User: The target is an SCO family protein from a Gemmatimonadaceae bacterium: MRLSIAGLAGLLLTACAGPSFNGVSLDPPERAPLLQLADSGGARFDLADERGKVVLVFFGYTHCPDICPTTLLDWRRAADLLGRKADDVRFVFVSVDPERDTPAATQRYAARFLPRIVGLTGTRPQIDAMLSTWKLASYRDGIPGDTNMVYTVSHPSQVFVVDRAGQLRLLHRAELTPAQVAADIRELL

The starting minibinder is: QYSEEEVLSVPDEDFDALLDRLYDDYREAMQRAEDAPPGSGEARRALERARRLLRLILILIFKDQ

The two are predicted to dock like this:
């Protein structure tokens, strides 16, 4: 029963090479799921075209009373803290309520909090397919079969953080401060 | 303490400063609610203040809509 301390230390050093984050790390990171929707001008936004930037993705809607406006306000403060480095970040707000939210309305809503936010939505089939790809449908809180926009679905409150290589790296929960959000972004830039 | 009238009448050059102050006060109220015992009067009052501040923030952001 004799383990060399040098051999054990060598293995531990390789395990400690990664950065520390305030958000929940996905380990191993996964390629970010597909996100392709029309922006307010009718041009196609494609997450795959954002390689080289850190991308924050949040799924909400314009009639959300609390978590959506507070998330976008947190982004406003984080962008201010980042200064010019915010130019290497994409802030993406996706409406999952296309029955009420047009692409233009979604962009107007998001831009009021921070002009650089990209506001997106799509048709109901496009949104449903995207949510399935992002595994968000498993997030329903017990309303199978409920219809007609009267539902208590807990849409995700987390922000999905995609690194410059297109890997989904972090989940940011609402408890993170804007300074913590900005710090994680800096680690990924 | 801010009023809706103060928020609606803020000059354009003061918009960002007011928004930042309201947001800071909102975050402080949320922190007090988190630090207070769950279900306490202190937690409830802090959440009520946070809701009022969020309402003022949204009025400010959308006042020209």
């Amino acid at each position: 029963m004799r383990l060399s301390i040098a051999g054990l230390a060598g293995l531990l050093l390789t395990a400690c090479a990664g950065p520390s984050f305030n958000g929940v790390s996905l380990d191993p990171p996964e390629r970010a799921p597909l996100l392709q929707l029309a922006d307010s001008g009718g041009a196609r936004f494609d997450l795959a075209d954002e390689r080289g930037k850190v991308v924050l993705v949040f799924f909400g809607y314009t009639h959300c009373p609390d978590i959506c406006p507070t998330t976008l306000l947190d982004w406003r403060r984080a962008a201010d803290l980042l200064g010019r480095k915010a130019d290497d970040v994409r802030f993406v707000f996706v409406s999952v309520d296309p029955e009420r939210d047009t692409p233009a309305a979604t962009q107007r809503y998001a831009a009021r909090f921070l002009p650089r936010i990209v506001g997106l939505t799509g048709t109901r089939p496009q949104i449903d397919a995207m949510l399935s790809t992002w595994k968000l449908a498993s997030y329903r809180d017990g309303i199978p079969g409920d219809t007609n926009m009267v539902y208590t679905v807990s849409h995700p409150s987390q922000v999905f953080v995609v690194d410059r290589a297109g890997q989904l790296r972090l989940l940011h929960r609402a408890e993170l401060t804007p300074a913590q959000v900005a710090a994680d972004i800096r680690e990924l830039l | 303490q801010y009023s809706e009238e103060e928020v609606l009448s803020v000059p354009d050059e003061d918009f960002d400063a007011l928004l930042d102050r309201l947001y800071d006060d909102y975050r402080e109220a949320m922190q007090r609610a988190e630090d207070a015992p769950p279900g306490s009067g202190e937690a409830r009052r802090a959440l009520e203040r946070a809701r009022r501040l969020l309402r003022l923030i949204l009025i400010l952001i959308f006042k020209d809509q």

Advisor: All structures and outcomes here are computed predictions, with no binding measurements behind them.

User: How does L19M/D24S/F62R look for binding? Binder L19 and D24 meet target R76 and R77 respectively, and F62 rests against target Y109, R112 and F113.

Advisor: Poor; predicted binding deteriorates. M19 touches target L73, S24 has no lasting contact, and R62 hydrogen-bonds to the target's T62 backbone. Losing a salt bridge and aromatic packing may both contribute.

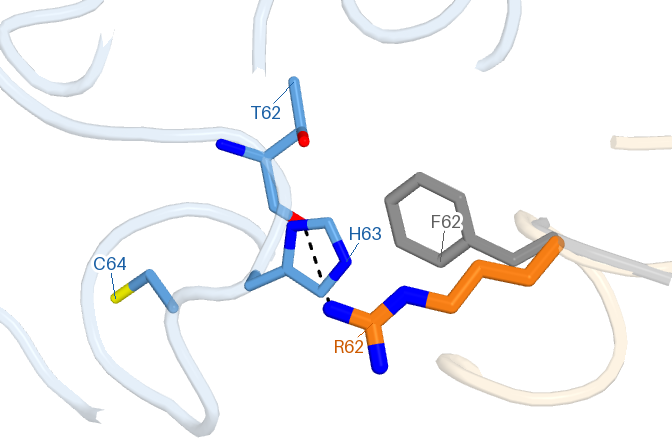
F62R near target T62, H63 and C64, with the old binder overlaid on the new pose (old side chain gray, new orange, target residues blue). Only one of the repeated predictions is pictured each time, with dashes for its possible hydrogen bonds; only those that persist from model to model count as bonds in the text.

User: Gain, loss or no change from D20E? Binder D20 forms salt bridges with target R76 and R77.

Advisor: A predicted loss. Both bridges go, and E20 lies near target D80, so the longer side chain probably brings like charges together.

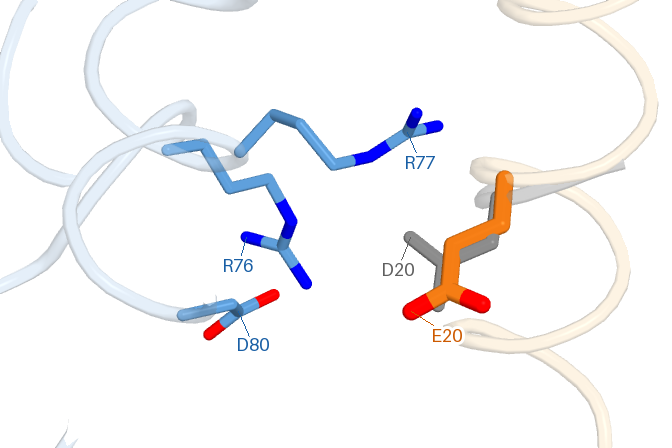
D20E with target R76, R77 and D80.

User: Does L19N/D20S/F62L make a better or worse binder? The original residues touch target R76, R77 and the patch around Y109.

Advisor: Neither; predicted binding stays comparable. The binder shifts, with N19 hydrogen-bonding to target R76 and the R112 backbone, S20 grazing R76, and L62 meeting target P69. New contacts may offset lost ones, but the starting design is kept.

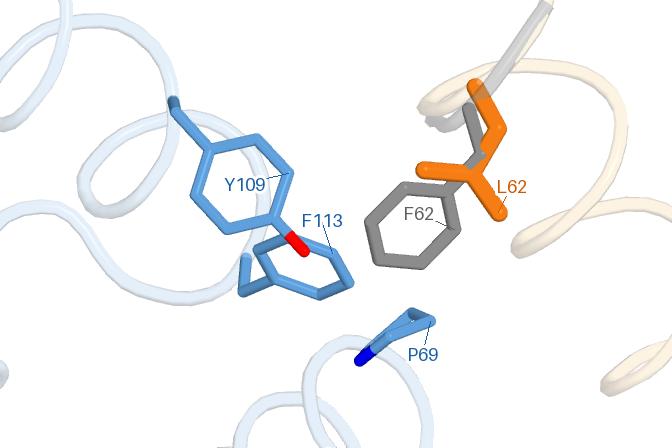
F62L with target P69, Y109 and F113, the old binder overlaid on the new pose.

User: How does D20F/D24L/F62M look? It replaces both acids that pair with target R77 and the ring against target Y109.

Advisor: Very poor; predicted binding falls sharply. F20 lies against target R76 and R77, L24 finds no stable partner, and M62 only brushes target H63. Nonpolar groups probably suit those arginines badly, though no substitution is isolated.

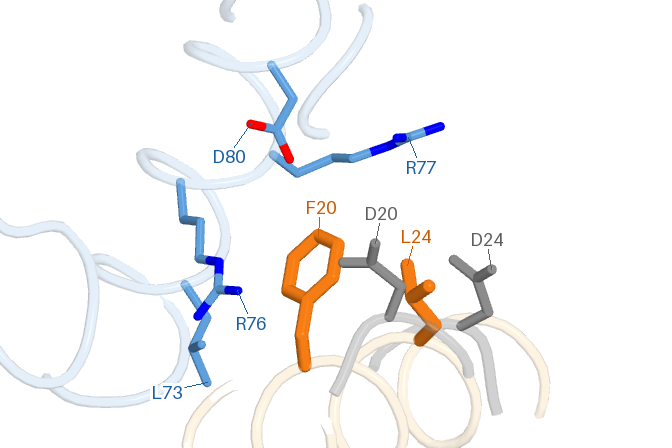
D20F/D24L with target L73, R76, R77 and D80.

User: Gain, loss or no change from D16L/Y26D/L58S? Binder D16 pairs with target R76, while Y26 and L58 touch target T70 and P69 respectively.

Advisor: A large predicted loss. The binder cannot be placed reliably, so contacts offer no explanation, though removing a salt bridge and shrinking two packing residues could be costly.

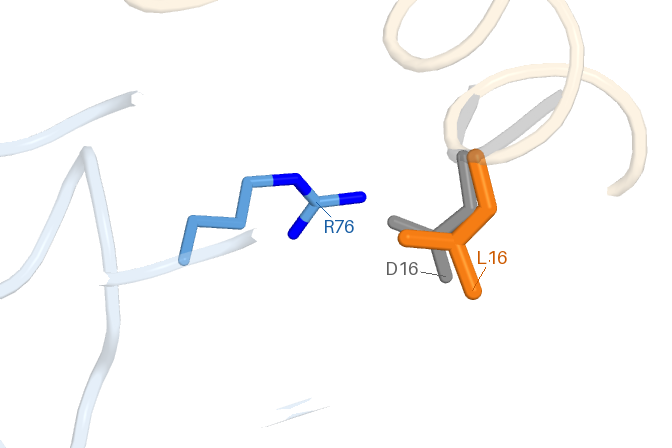
D16L with target R76, the mutant overlaid on the earlier pose.

User: Is the binder better or worse with Y23F/I57F/F62V? Y23 hydrogen-bonds to target D74 and touches L73, R77 and P178; binder I57 also meets L73, and F62 the target's Y109 patch.

Advisor: Much worse in the prediction, with an uncertain binding arrangement. The missing tyrosine hydroxyl or altered hydrophobic fit might be responsible.

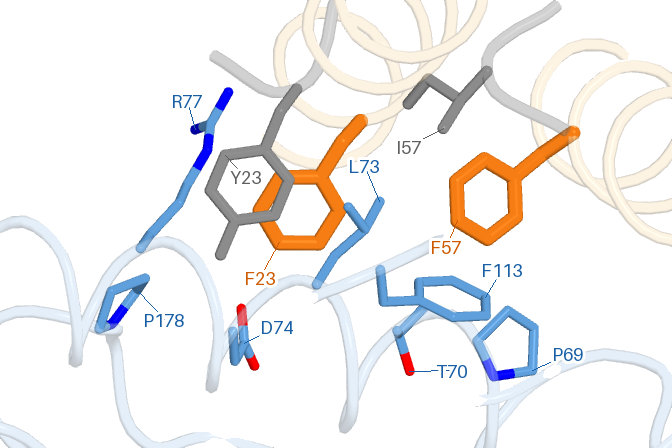
Y23F/I57F with target residues including L73, D74 and R77.

User: How does L19F/D24I/F62Y look? The old side chains contact target R76, R77 and the Y109 patch, respectively.

Advisor: Poor; modelled binding weakens. F19 reaches target R112 and F113, I24 makes no regular contact, and Y62 hydrogen-bonds to target Y109 and the C64 backbone. The binder moves, separating its D16 from target R76 and its Y23 from target D74, which may outweigh the additions.

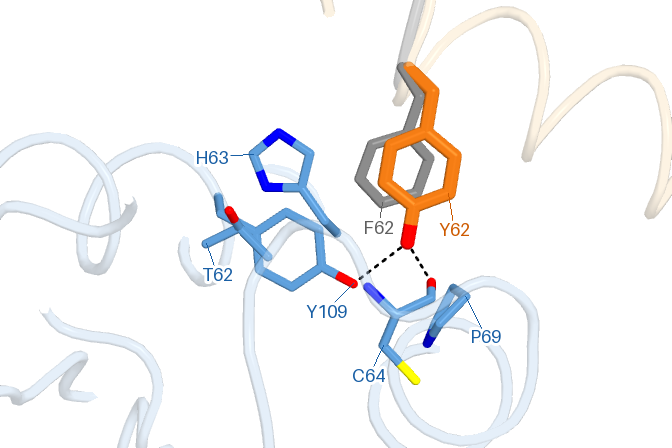
F62Y with target C64, P69 and Y109, the old binder overlaid on the new pose.

User: Gain, loss or no change from L19Y/D24N/L58W? These positions currently touch target R76, R77 and P69, respectively.

Advisor: A large computed loss, without a dependable placement. The bulky rings might not fit where the leucines sit, but that is conjecture.

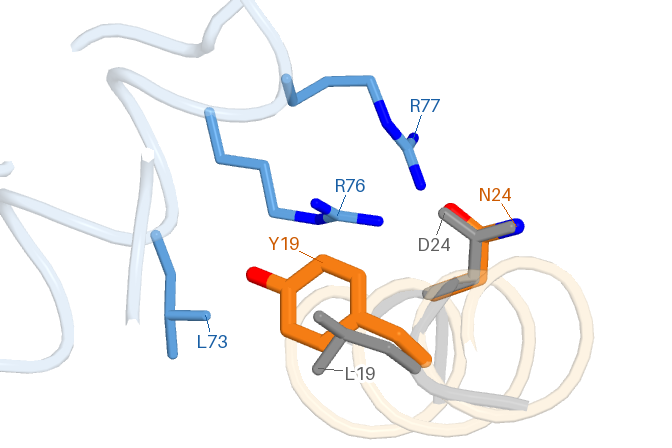
L19Y/D24N with target L73, R76 and R77, the mutant overlaid on the earlier pose.

User: Does I61Y/F62E/Q65E make a better or worse binder? I61 and F62 lie against target R112 and F113, while Q65 skims R112.

Advisor: A far worse one, as predicted, and its new contacts are unclear. Putting an acid against a partly aromatic surface is one possible cause.

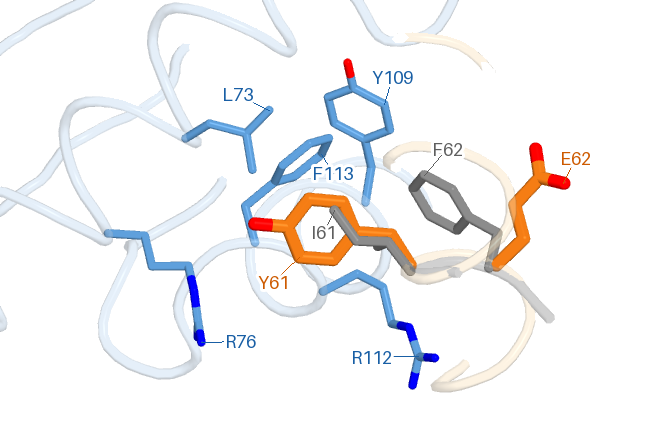
I61Y/F62E with target Y109, R112 and F113, the mutant overlaid on the earlier pose.

User: How does D16N/D20N/I61L look? Both aspartates pair with target R76, and I61 touches target R112 and F113.

Advisor: Unremarkable, with predicted binding about unchanged, so the starting design remains the best design so far. N16 grazes R76, N20 hydrogen-bonds to it, and L61 keeps the F113 contact and a backbone hydrogen bond to R112. The two charges appear dispensable in this combination.

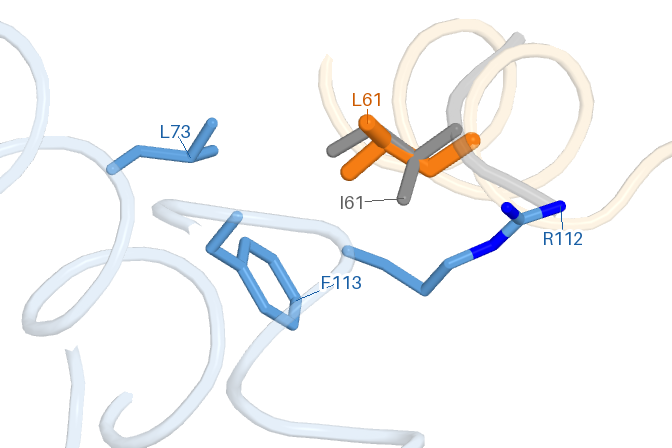
I61L with target L73, R112 and F113.

User: Gain, loss or no change from R27L? Binder R27, in the second helix, forms a salt bridge with target D74.

Advisor: A large predicted gain, making this the best design so far. L27 itself only brushes target R77. Elsewhere, binder D20 gains a backbone hydrogen bond with R77, Y23 bonds to the target's T70 backbone while leaving P178, and binder L54 trades target T70 for P69. Removing the long arginine may let the helices settle more favorably.

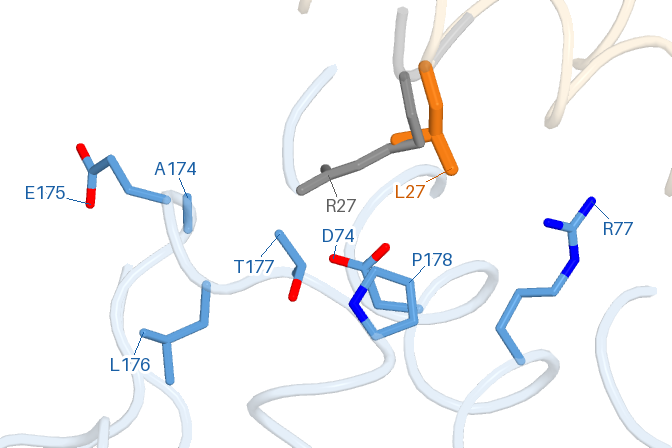
R27L with target residues including D74, R77 and P178.

User: With R27L carried forward, is the binder better or worse after L8R/L53A/Q65M? None of these residues consistently touches the target in that design.

Advisor: Better, by prediction, and it becomes the best design so far. R8 and A53 stay out of contact, while the terminal M65 lies against target R108, Y109 and R112. Methionine plausibly extends the nonpolar interface, although its effect cannot be separated from the other two.

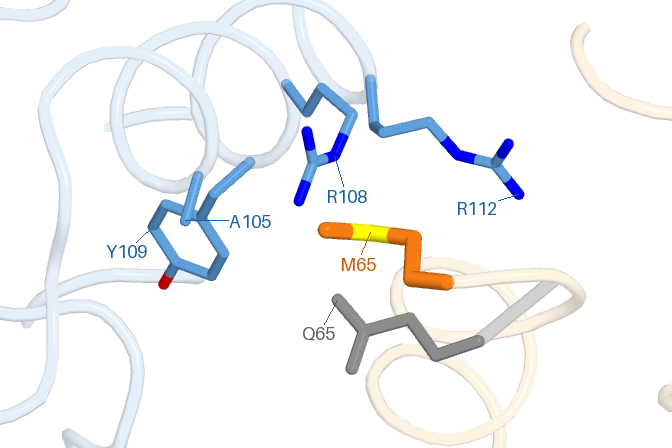
Q65M with target A105, R108, Y109 and R112.

User: Building on that mutant, how does L58I look? Binder L58 sits against target P65 and P69.

Advisor: Unremarkable; expected binding is about the same, and L58 stays. I58 touches only P65, suggesting some tolerance for a similarly sized hydrophobic side chain.

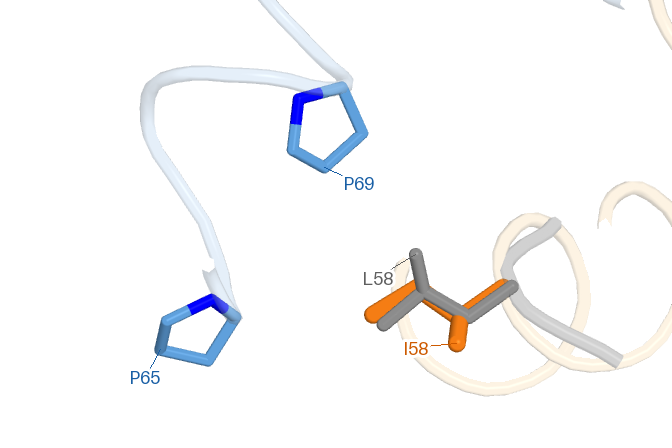
L58I with target P65 and P69.

User: Gain, loss or no change from L19F/Y23F/L58I? Binder L19 touches target L73 and R76, Y23 hydrogen-bonds to target T70 and D74, and L58 covers the two prolines.

Advisor: A large predicted loss, with no trustworthy pose. Since L58I alone changes little, suspicion falls on added bulk at 19, the lost hydroxyl at 23, or the combination.

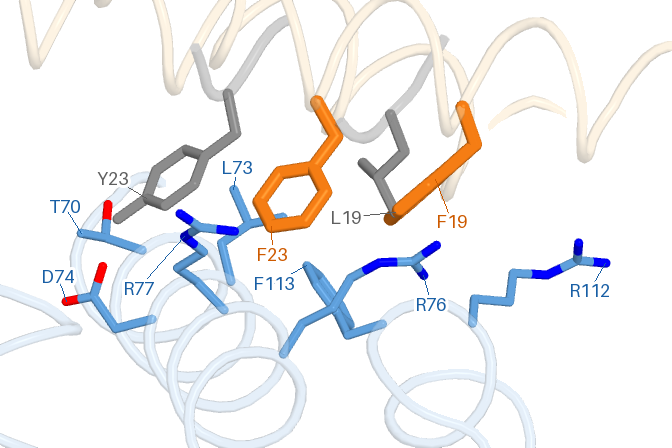
L19F/Y23F with target residues including T70, L73, D74 and R76.

User: Does D16Y/L19Y/F62N give a better or worse binder? D16 pairs with target R76, L19 touches target L73 and R76, and F62 meets target Y109.

Advisor: A much worse one in the model. Its placement is too uncertain to read contacts, though crowding near R76 and lost aromatic packing are plausible causes.

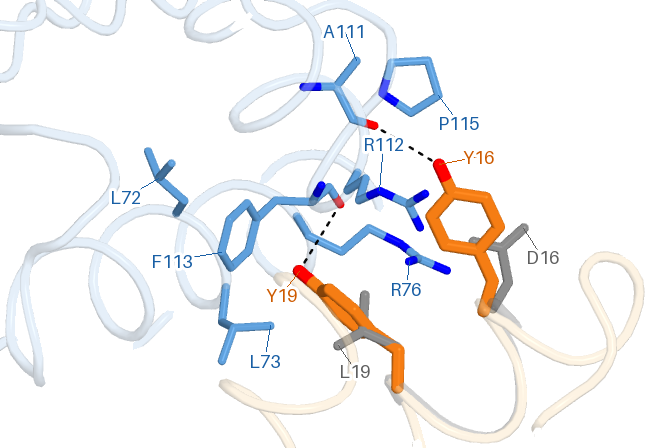
D16Y/L19Y with target L73, R76 and R112, the mutant overlaid on the earlier pose.

User: Which design is best overall?

Advisor: The one carrying L8R/R27L/L53A/Q65M, predicted to bind far better than the start, with a confidently modelled interface: QYSEEEVRSVPDEDFDALLDRLYDDYLEAMQRAEDAPPGSGEARRALERARRALRLILILIFKDM

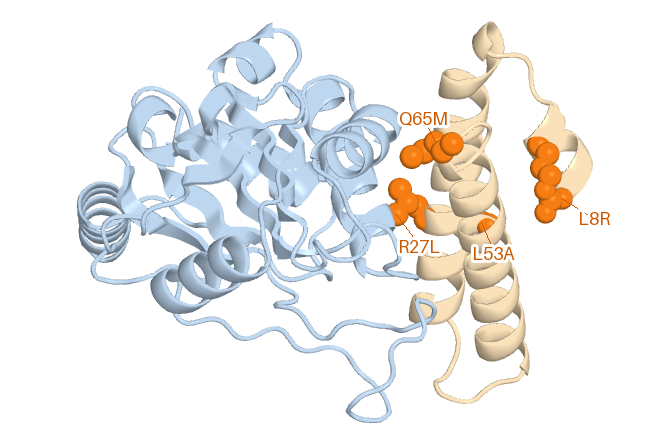
The final complex, with the target pale blue, the binder pale orange and the side chains of L8R/R27L/L53A/Q65M as orange spheres.

User: What does this target want from a binder?

Advisor: The predictions favor a second helix that presents D16, D20 and D24 to target R76 and R77. At binder position 20, short and polar seems to matter more than charge: serine and asparagine appear in comparable mutants, whereas glutamate alone hurts. Binder L19 covers target L73, Y26 touches target T70, and Y23 supplies both packing and hydrogen bonds around target T70 and D74. At 27, leucine is strongly favored over arginine despite the lost salt bridge.

From the third helix and tail, the predictions favor hydrophobic side chains: L54, I57 and L58 against the target surface spanning P65, P69 and L73, and I61, F62 and M65 against the target patch of Y109, R112 and F113.

They disfavor aromatics at binder position 19, phenylalanine at 23, replacing D24, and charged residues at 62, although each of these warnings rests only on mutants with several substitutions.